The target is the ribosomal silencing factor RsfS from Flavobacteriales.

Target sequence: MVREVVNSEILLDNIINSIQEVKADDVCTIDLRNIDNNFCSYFVICNGTSNVHVNSIVGSIQKKISKKLREKPFNTEGESNGEWVLIDYVDIIVHVFQKKMRDYYNLEELWGDASIKKISSKINNEKIKK

Starting minibinder sequence: SLALERQLRREHAELRAEVIQAKKNGDDMTDIKPKVQVLVMRLLKNPGYRWAVPLIMDIIKVYNHQ

Predicted complex (target, then binder):
Amino acid sequence: MVREVVNSEILLDNIINSIQEVKADDVCTIDLRNIDNNFCSYFVICNGTSNVHVNSIVGSIQKKISKKLREKPFNTEGESNGEWVLIDYVDIIVHVFQKKMRDYYNLEELWGDASIKKISSKINNEKIKK
Amino acid sequence: SLALERQLRREHAELRAEVIQAKKNGDDMTDIKPKVQVLVMRLLKNPGYRWAVPLIMDIIKVYNHQ
């Protein structure tokens, strides 16, 4: 795909692909389009195993989206700690946690009335399940 | 900006108190949940949200774990 695209679905697919390439764990999406007062269409949530892995995931996403879609994040925060990094692509906000922080904050529960979809790993990645 | 930061800090403090009060009273959280969702969303969309991340973490913690 070479056209300039602001379609949320294409952005979402590319974000998910980036996350999978760096072996992020427990990827899910939250579809916010049916939630009143939403400011974006999706959250993407995943976790890495360490602050280094979290930052690697963040870098992979930003690199791929910049090269393929020519989109820059509106905002990125939390990189220095690598415990919970947020990447704001306006219509999609990506949350990259360390596992303990994800479990503790349980961001998904706050949007439990939204449609939450777990993204299956590729077959090889499922060996790390649990 | 400092003005936006002060506004969101005040909104956080007020909603935090509302959540704590509702939990103490055993109130239905149905009306509070969207307020928390909106506050988190506004904090997430704030440029330079470094000051906002602790507020996001705190309100989510209070709402979910308190």
């Amino acid at each position: 795909m070479v056209r300039e695209v602001v379609n949320s679905e294409i952005l979402l697919d590319n974000i998910i692909n980036s996350i999978q390439e760096v072996k992020a764990d427990d990827v899910c999406t939250i579809d916010l389009r049916n939630i009143d007062n939403n400011f974006c269409s999706y959250f993407v949530i995943c976790n890495g195993t360490s602050n280094v892995h979290v930052n690697s995931i963040v870098g992979s996403i930003q690199k791929k989206i910049s090269k393929k879609l020519r989109e820059k994040p509106f905002n990125t925060e939390g990189e220095s700690n690598g415990e919970w990094v947020l990447i704001d692509y306006v219509d999609i906000i990506v949350h990259v946690f360390q596992k303990k922080m994800r479990d503790y904050y349980n961001l998904e529960e706050l949007w439990g009335d939204a449609s939450i979809k777990k993204i299956s790993s590729k077959i090889n990645n499922e060996k790390i399940k649990k | 900006s400092l003005a936006l930061e002060r506004q969101l800090r005040r909104e956080h403090a007020e909603l935090r108190a509302e959540v704590i009060q509702a939990k103490k009273n055993g109130d239905d959280m149905t009306d509070i949940k969207p307020k928390v969702q909106v506050l988190v969303m506004r904090l997430l969309k704030n440029p330079g949200y470094r000051w906002a991340v602790p507020l996001i973490m705190d309100i989510i913690k209070v709402y979910n774990h308190q």

All structures and binding changes described here are computed predictions, not laboratory measurements.

## Mutant 1: position 61

Swapping binder Lys61 to Asp, in helix 3, is computed to be favorable. The lysine rests against target Tyr104, and the aspartate keeps that contact while adding a hydrogen bond to the same residue. A carboxylate is a good acceptor for a tyrosine hydroxyl, which probably explains the gain. This mutant becomes the reference, the design on which further swaps are made and judged.

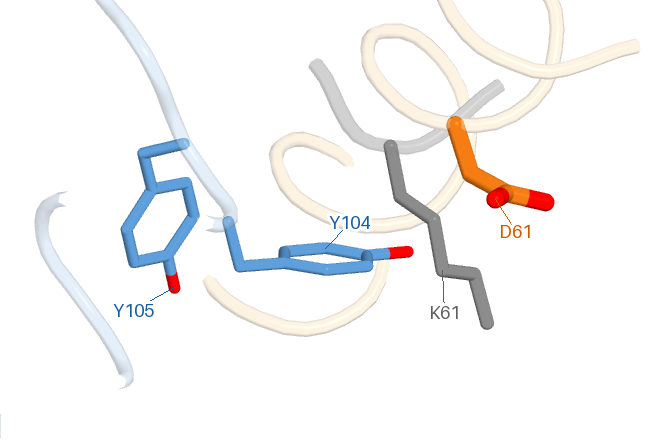
Binder Lys61 to Asp, with the old side chain in gray, the new one in orange, and target Tyr104 and Tyr105 in blue. Only one of the repeated predictions is pictured each time, with dashes for its possible hydrogen bonds; the text follows the consensus of the predictions, so the two can differ.

## Mutant 2: positions 37 and 44

Two swaps in binder helix 2, Gln37 to Arg and Leu44 to Met, leave computed binding about level. Arginine preserves the glutamine's packing against target Leu110 and Trp111 and its bond to the Leu110 backbone, while a hydrogen bond to target Asp113 becomes a salt bridge. Leucine touches target Trp84 and His95, whereas methionine reaches Phe43, Leu86, Ile93, His95 and Leu107. The wider contacts bring no net benefit, and neither swap is kept.

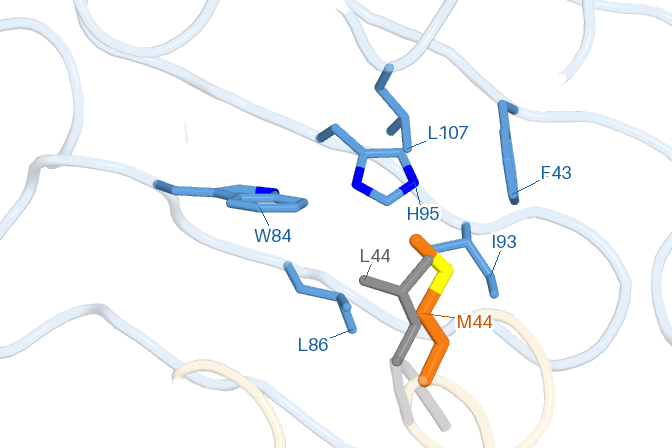
Binder Leu44 to Met among target Phe43, Trp84, Leu86, Ile93, His95 and Leu107.

## Mutant 3: positions 44 and 48

With binder Leu44 to Tyr and, in the following loop, Gly48 to Arg, computed binding goes down sharply. Tyrosine retains target His95 but trades Trp84 for Leu86. Arginine loses the glycine's backbone hydrogen bond to target Glu77 and only grazes the surface, while binder Ile56 parts from target Trp84. The ring may be too bulky, or the loop may need glycine's flexibility. The reference stands.

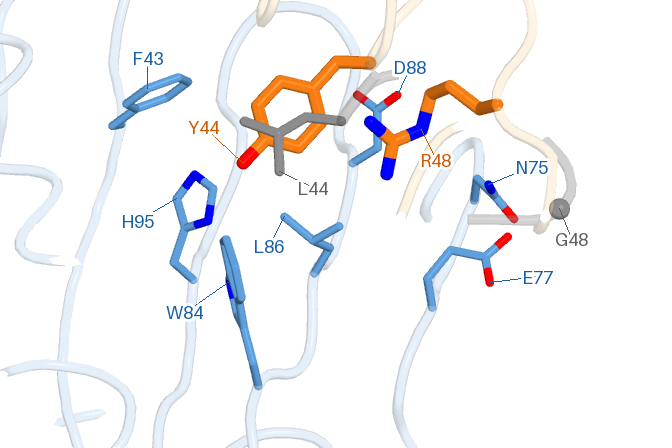
Binder Leu44 to Tyr and Gly48 to Arg, with target Asn75, Glu77, Trp84, Leu86 and His95.

## Mutant 4: position 57

Binder Met57 to Leu, in helix 3, is computed to be neutral. Methionine lies against target Met101, Tyr104 and Tyr105, and leucine against Trp84 and Tyr105. Either hydrophobic side chain seems adequate on this largely aromatic patch, and the reference keeps Met57.

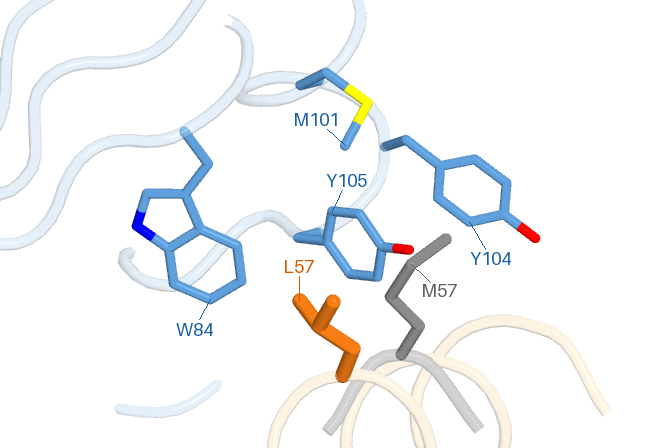
Binder Met57 to Leu beside target Trp84, Met101, Tyr104 and Tyr105.

## Mutant 5: positions 44 and 50

Pairing binder Leu44 to Met with the loop swap Arg50 to Gly is predicted to stabilize the complex. Methionine again leaves target Trp84 and keeps His95, this time adding Phe43, Leu86 and Leu107. Arg50 has no consistent partner, and the glycine only brushes target Glu77. Elsewhere, binder Val38, Met41 and Ile60 gain contacts with target Phe39, Trp111 and Leu110, respectively.

A flexible nonpolar chain plausibly suits this hydrophobic pocket, but Met44 brings no gain alongside Arg37, so the credit belongs to the pair. Both swaps enter the reference.

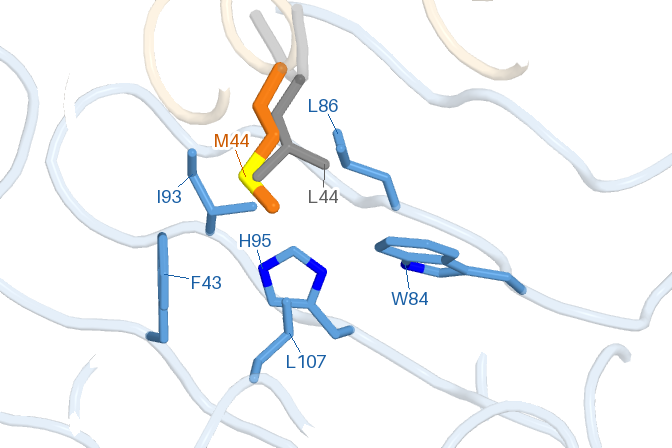
Binder Leu44 to Met, shown with target Phe43, Trp84, Leu86, His95 and Leu107.

## Mutant 6: position 44

Changing binder Met44 to Gln is computed to be unfavorable. Glutamine occupies much the same site and even hydrogen bonds to target His95, although it exchanges target Leu107 for Ile93. Since the two side chains are similar in size, the likely cost is burying a polar amide among hydrophobic neighbors, which the new bond does not repay. Met44 stays.

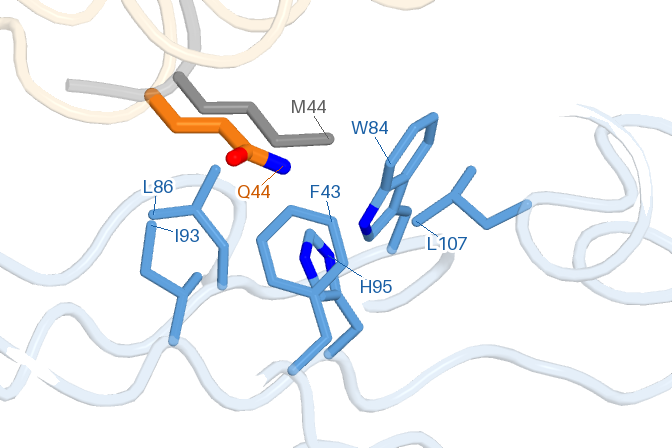
Binder Met44 to Gln near target Phe43, Leu86, Ile93, His95 and Leu107.

## Mutant 7: position 33

Binder Lys33 to Trp, in helix 2, is predicted to destabilize the complex severely. Lysine leans on target Leu110, whereas tryptophan lies against target Asp113. Binder Val38 also loses target Phe39, and binder Ile60 loses Leu110. A large neutral ring is probably a poor replacement for a slender positive chain near an acidic residue, and the distant losses suggest a shift of the binder. The swap is dropped.

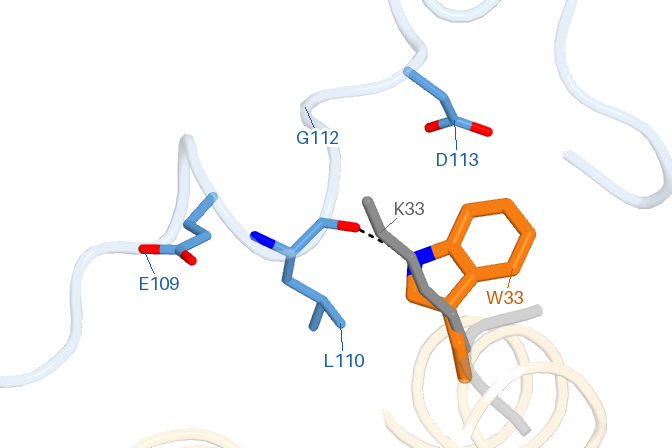
Binder Lys33 to Trp beside target Glu109, Leu110, Gly112 and Asp113.

## Mutant 8: position 64

Computed binding hardly moves with binder Asn64 to Asp, late in helix 3. Here the asparagine only skims target Tyr105 and Asn106, and the aspartate has an equally marginal contact with target Glu109. Packing is lost between binder Met41 and target Trp111, and between binder Asp61 and target Tyr104, without evident cost. The reference is unchanged.

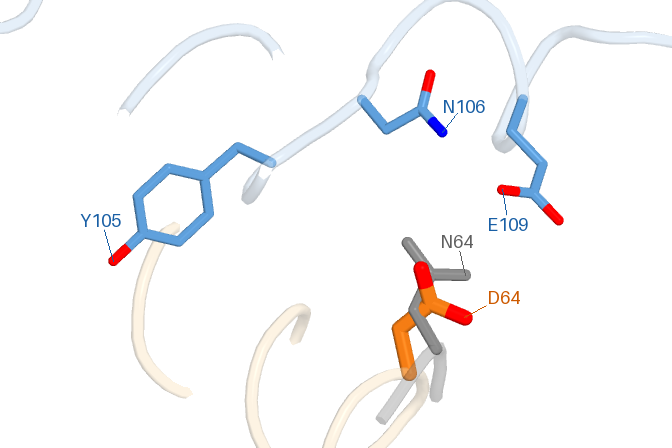
Binder Asn64 to Asp with target Tyr105, Asn106 and Glu109.

## Mutant 9: position 53

With binder Val53 to Leu, early in helix 3, computed binding goes up. Valine makes no lasting contact, but the longer leucine reaches target Trp84. Covering more of that indole with a nonpolar side chain is the likely benefit, even though binder Met41 loses touch with target Trp111. Leu53 is carried forward.

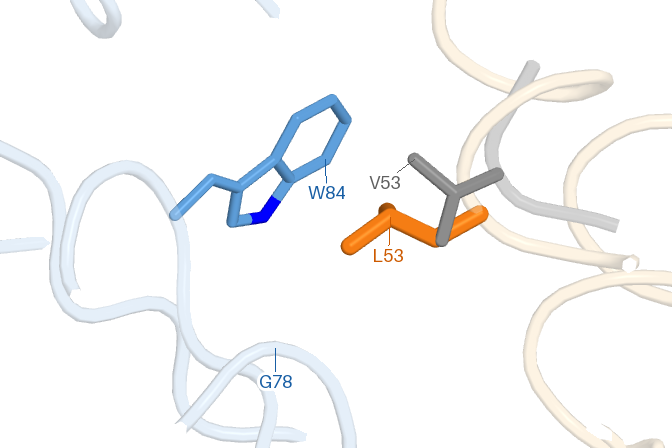
Binder Val53 to Leu near target Gly78 and Trp84.

## Mutant 10: positions 38, 41, 53 and 60

The binder swaps Val38 to Thr, Met41 to Val, Leu53 to Met and Ile60 to Tyr are together computed to be unfavorable. Position 38 remains peripheral. Val41 keeps target Phe39 and gains Trp111, but gives up the methionine's contacts with Cys40 and Phe43. Met53 adds target Leu86, while Tyr60 adds target Trp84, Leu107 and a hydrogen bond to Trp111.

Against these additions, binder Val40 and Lys45 stop packing against target Trp111 and Asp88, respectively. Shortening residue 41 or crowding at residue 60 could be responsible, but neither is tested alone. None of the swaps is kept.

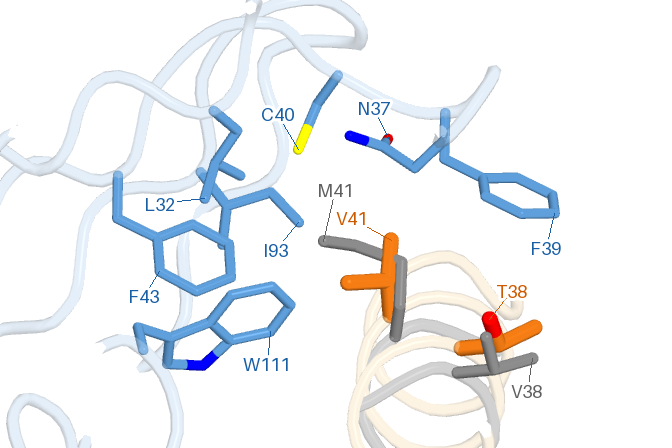
Binder Met41 to Val and Val38 to Thr, with target Phe39, Cys40, Phe43 and Trp111.

## Mutant 11: positions 33, 42, 53 and 56

Combining binder Lys33 to Arg, Arg42 to Val, Leu53 to Gln and Ile56 to Asp is predicted to destabilize the complex greatly. The mutant cannot be placed reliably on the target, so its contacts are unknown. In the reference, Lys33 meets target Leu110, Arg42 meets target Phe39, and both Leu53 and Ile56 cover target Trp84. Making that hydrophobic pair polar is a plausible cause, though unproven. The reference stands.

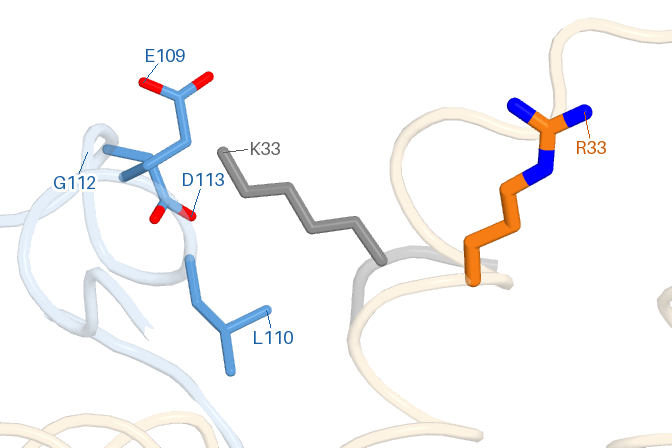
Binder Lys33 to Arg, with the mutant laid onto the reference pose, beside target Glu109, Leu110 and Asp113.

## Mutant 12: positions 34, 38, 49 and 60

Binder Pro34 to Lys, Val38 to Asn, Tyr49 to Gly and Ile60 to Leu are jointly computed to be favorable. The first three positions have no stable partner in the reference. Lys34 now forms a salt bridge with target Asp113, while Asn38 and Gly49 merely graze target Phe39 and Glu77, respectively. Leu60 keeps target Tyr105 and exchanges Leu110 for Trp84.

The charge pair, the removal of a proline from helix 2 and the repacking could each contribute, and their effects cannot be separated. All four swaps pass into the reference.

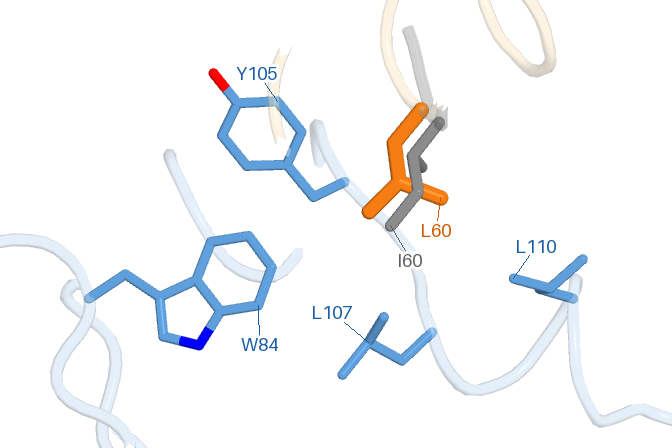
Binder Ile60 to Leu among target Trp84, Tyr105, Leu107 and Leu110.

## Mutant 13: position 38

Swapping binder Asn38 to Asp makes no clear difference to computed binding. Both side chains have only a glancing contact with target Phe39, so the position seems too peripheral for the added charge to matter. Asn38 remains.

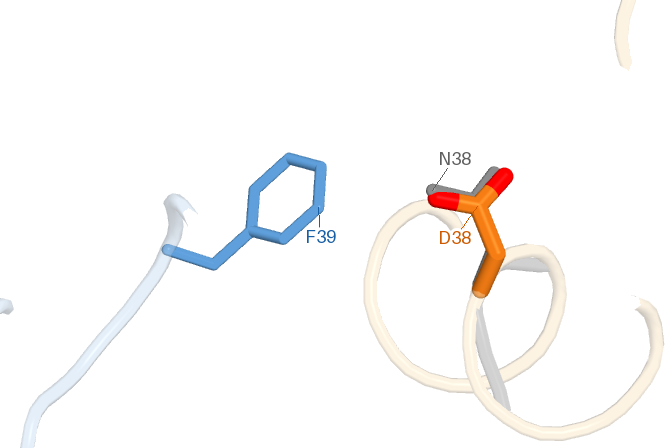
Binder Asn38 to Asp next to target Phe39.

## Mutant 14: positions 37 and 41

With binder Gln37 to Phe and Met41 to Val, computed binding goes down steeply. Phenylalanine still touches target Trp111, but loses the glutamine's packing against Leu110 and its hydrogen bonds to the Leu110 backbone and Asp113. Valine retains only target Phe39. Binder Lys34 loses its salt bridge and binder Val40 its contact with Trp111, although binder Lys33 gains a salt bridge with target Glu109.

Lost polar anchoring and thinner packing probably both matter. Val41 appears in two unfavorable mutants, though never alone. Neither swap is retained.

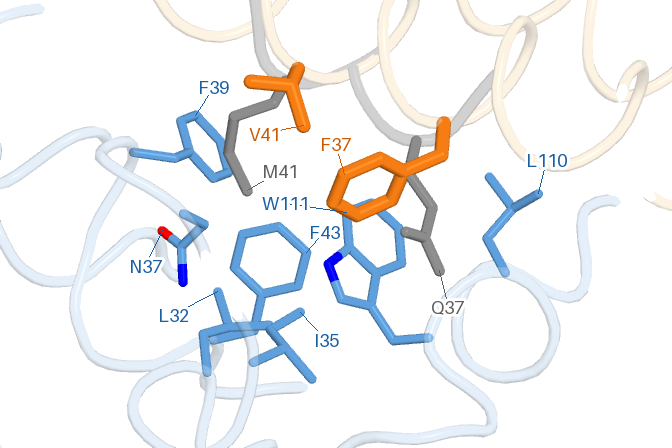
Binder Met41 to Val and Gln37 to Phe, with target Phe39, Phe43, Leu110 and Trp111.

## Mutant 15: positions 34 and 41

Binder Lys34 to Gln with Met41 to Leu is predicted to leave the complex about as stable as before. Glutamine gives up the salt bridge with target Asp113. Leucine keeps target Phe39 and Phe43, and exchanges target Cys40 for target Asn37 and Trp111. Unlike valine, it still reaches Phe43, which may be why it is tolerated. The salt bridge appears dispensable, unless leucine compensates for its loss. The reference keeps Lys34 and Met41.

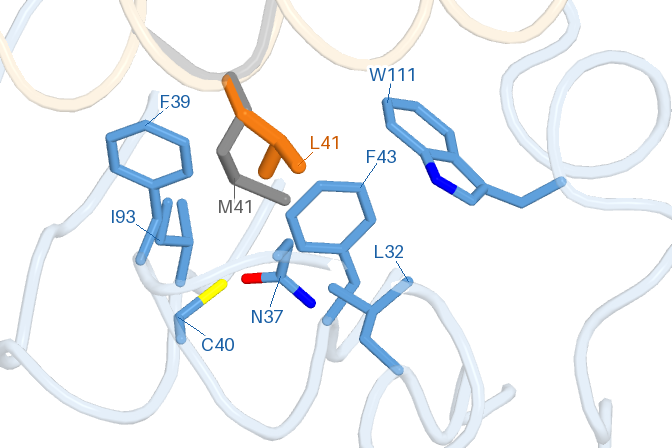
Binder Met41 to Leu among target Asn37, Phe39, Cys40, Phe43 and Trp111.

## Mutant 16: positions 42, 47, 61 and 65

Together, binder Arg42 to Ile, Pro47 to Thr, Asp61 to Met and His65 to Phe are computed to be neutral. Isoleucine meets target Phe39 as arginine does. Thr47 replaces the proline's contact with target Phe74 by packing against Glu77 and making a backbone hydrogen bond to Asn75. Met61 and Phe65 still touch target Tyr104 but no longer hydrogen bond to it. New backbone bonds from binder Gly48 and Leu53 to target Glu77 may help offset that loss. The swaps are not carried forward.

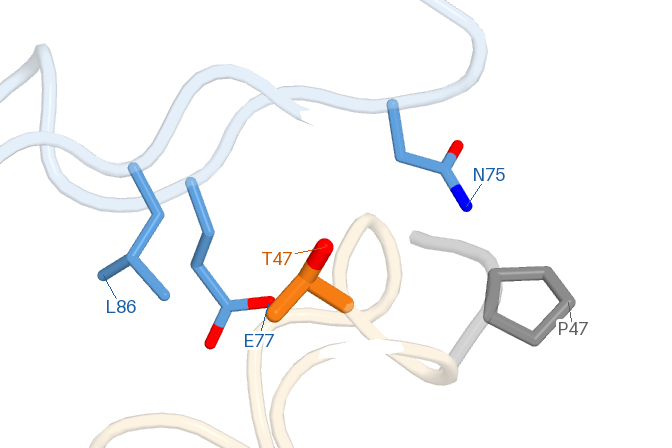
Binder Pro47 to Thr, with the reference laid onto the mutant pose, near target Asn75, Glu77 and Leu86.

## What the predictions favor

Mutant 12 is the best design overall, with computed binding far above that of the start. It carries Pro34 to Lys, Val38 to Asn, Leu44 to Met, Tyr49 to Gly, Arg50 to Gly, Val53 to Leu, Ile60 to Leu and Lys61 to Asp, and its interface is predicted with confidence.

Final sequence: SLALERQLRREHAELRAEVIQAKKNGDDMTDIKKKVQNLVMRLMKNPGGGWALPLIMDILDVYNHQ

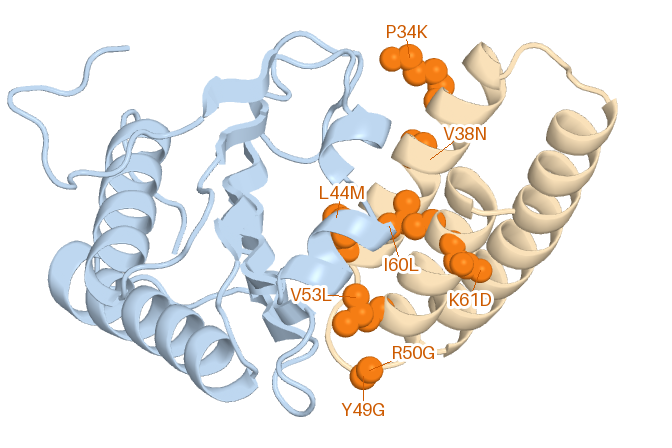
The whole final complex, with the target in pale blue, the binder in pale orange and side chains that differ from the start as orange spheres.

On binder helix 2, the predictions favor flexible hydrophobic side chains: Met44 against target Phe43, Ile93, His95 and Leu107, and Met or Leu at 41 against target Phe39 and Phe43. Binder Lys33, Val36, Gln37 and Val40 cover target Leu110 and Trp111. Binder Gln37 also supplies hydrogen bonds, and binder Lys45, never varied, pairs with target Asp88.

The binder's glycine-rich loop bonds through its backbone to target Asn75 and Glu77. On helix 3, the favored pattern is nonpolar residues at 53, 56, 57 and 60 over target Trp84 and Tyr105, with Leu preferred to Val at 53, plus Asp rather than Lys at 61 beside target Tyr104. Binder positions 38 and 64 tolerate either Asn or Asp.

The predictions argue directly against Trp at binder position 33 and Gln at 44. With less certainty, because the evidence comes from combined swaps, they also discourage Phe at 37, Val at 41, Tyr at 44 paired with Arg at 48, and polar side chains at 53 and 56.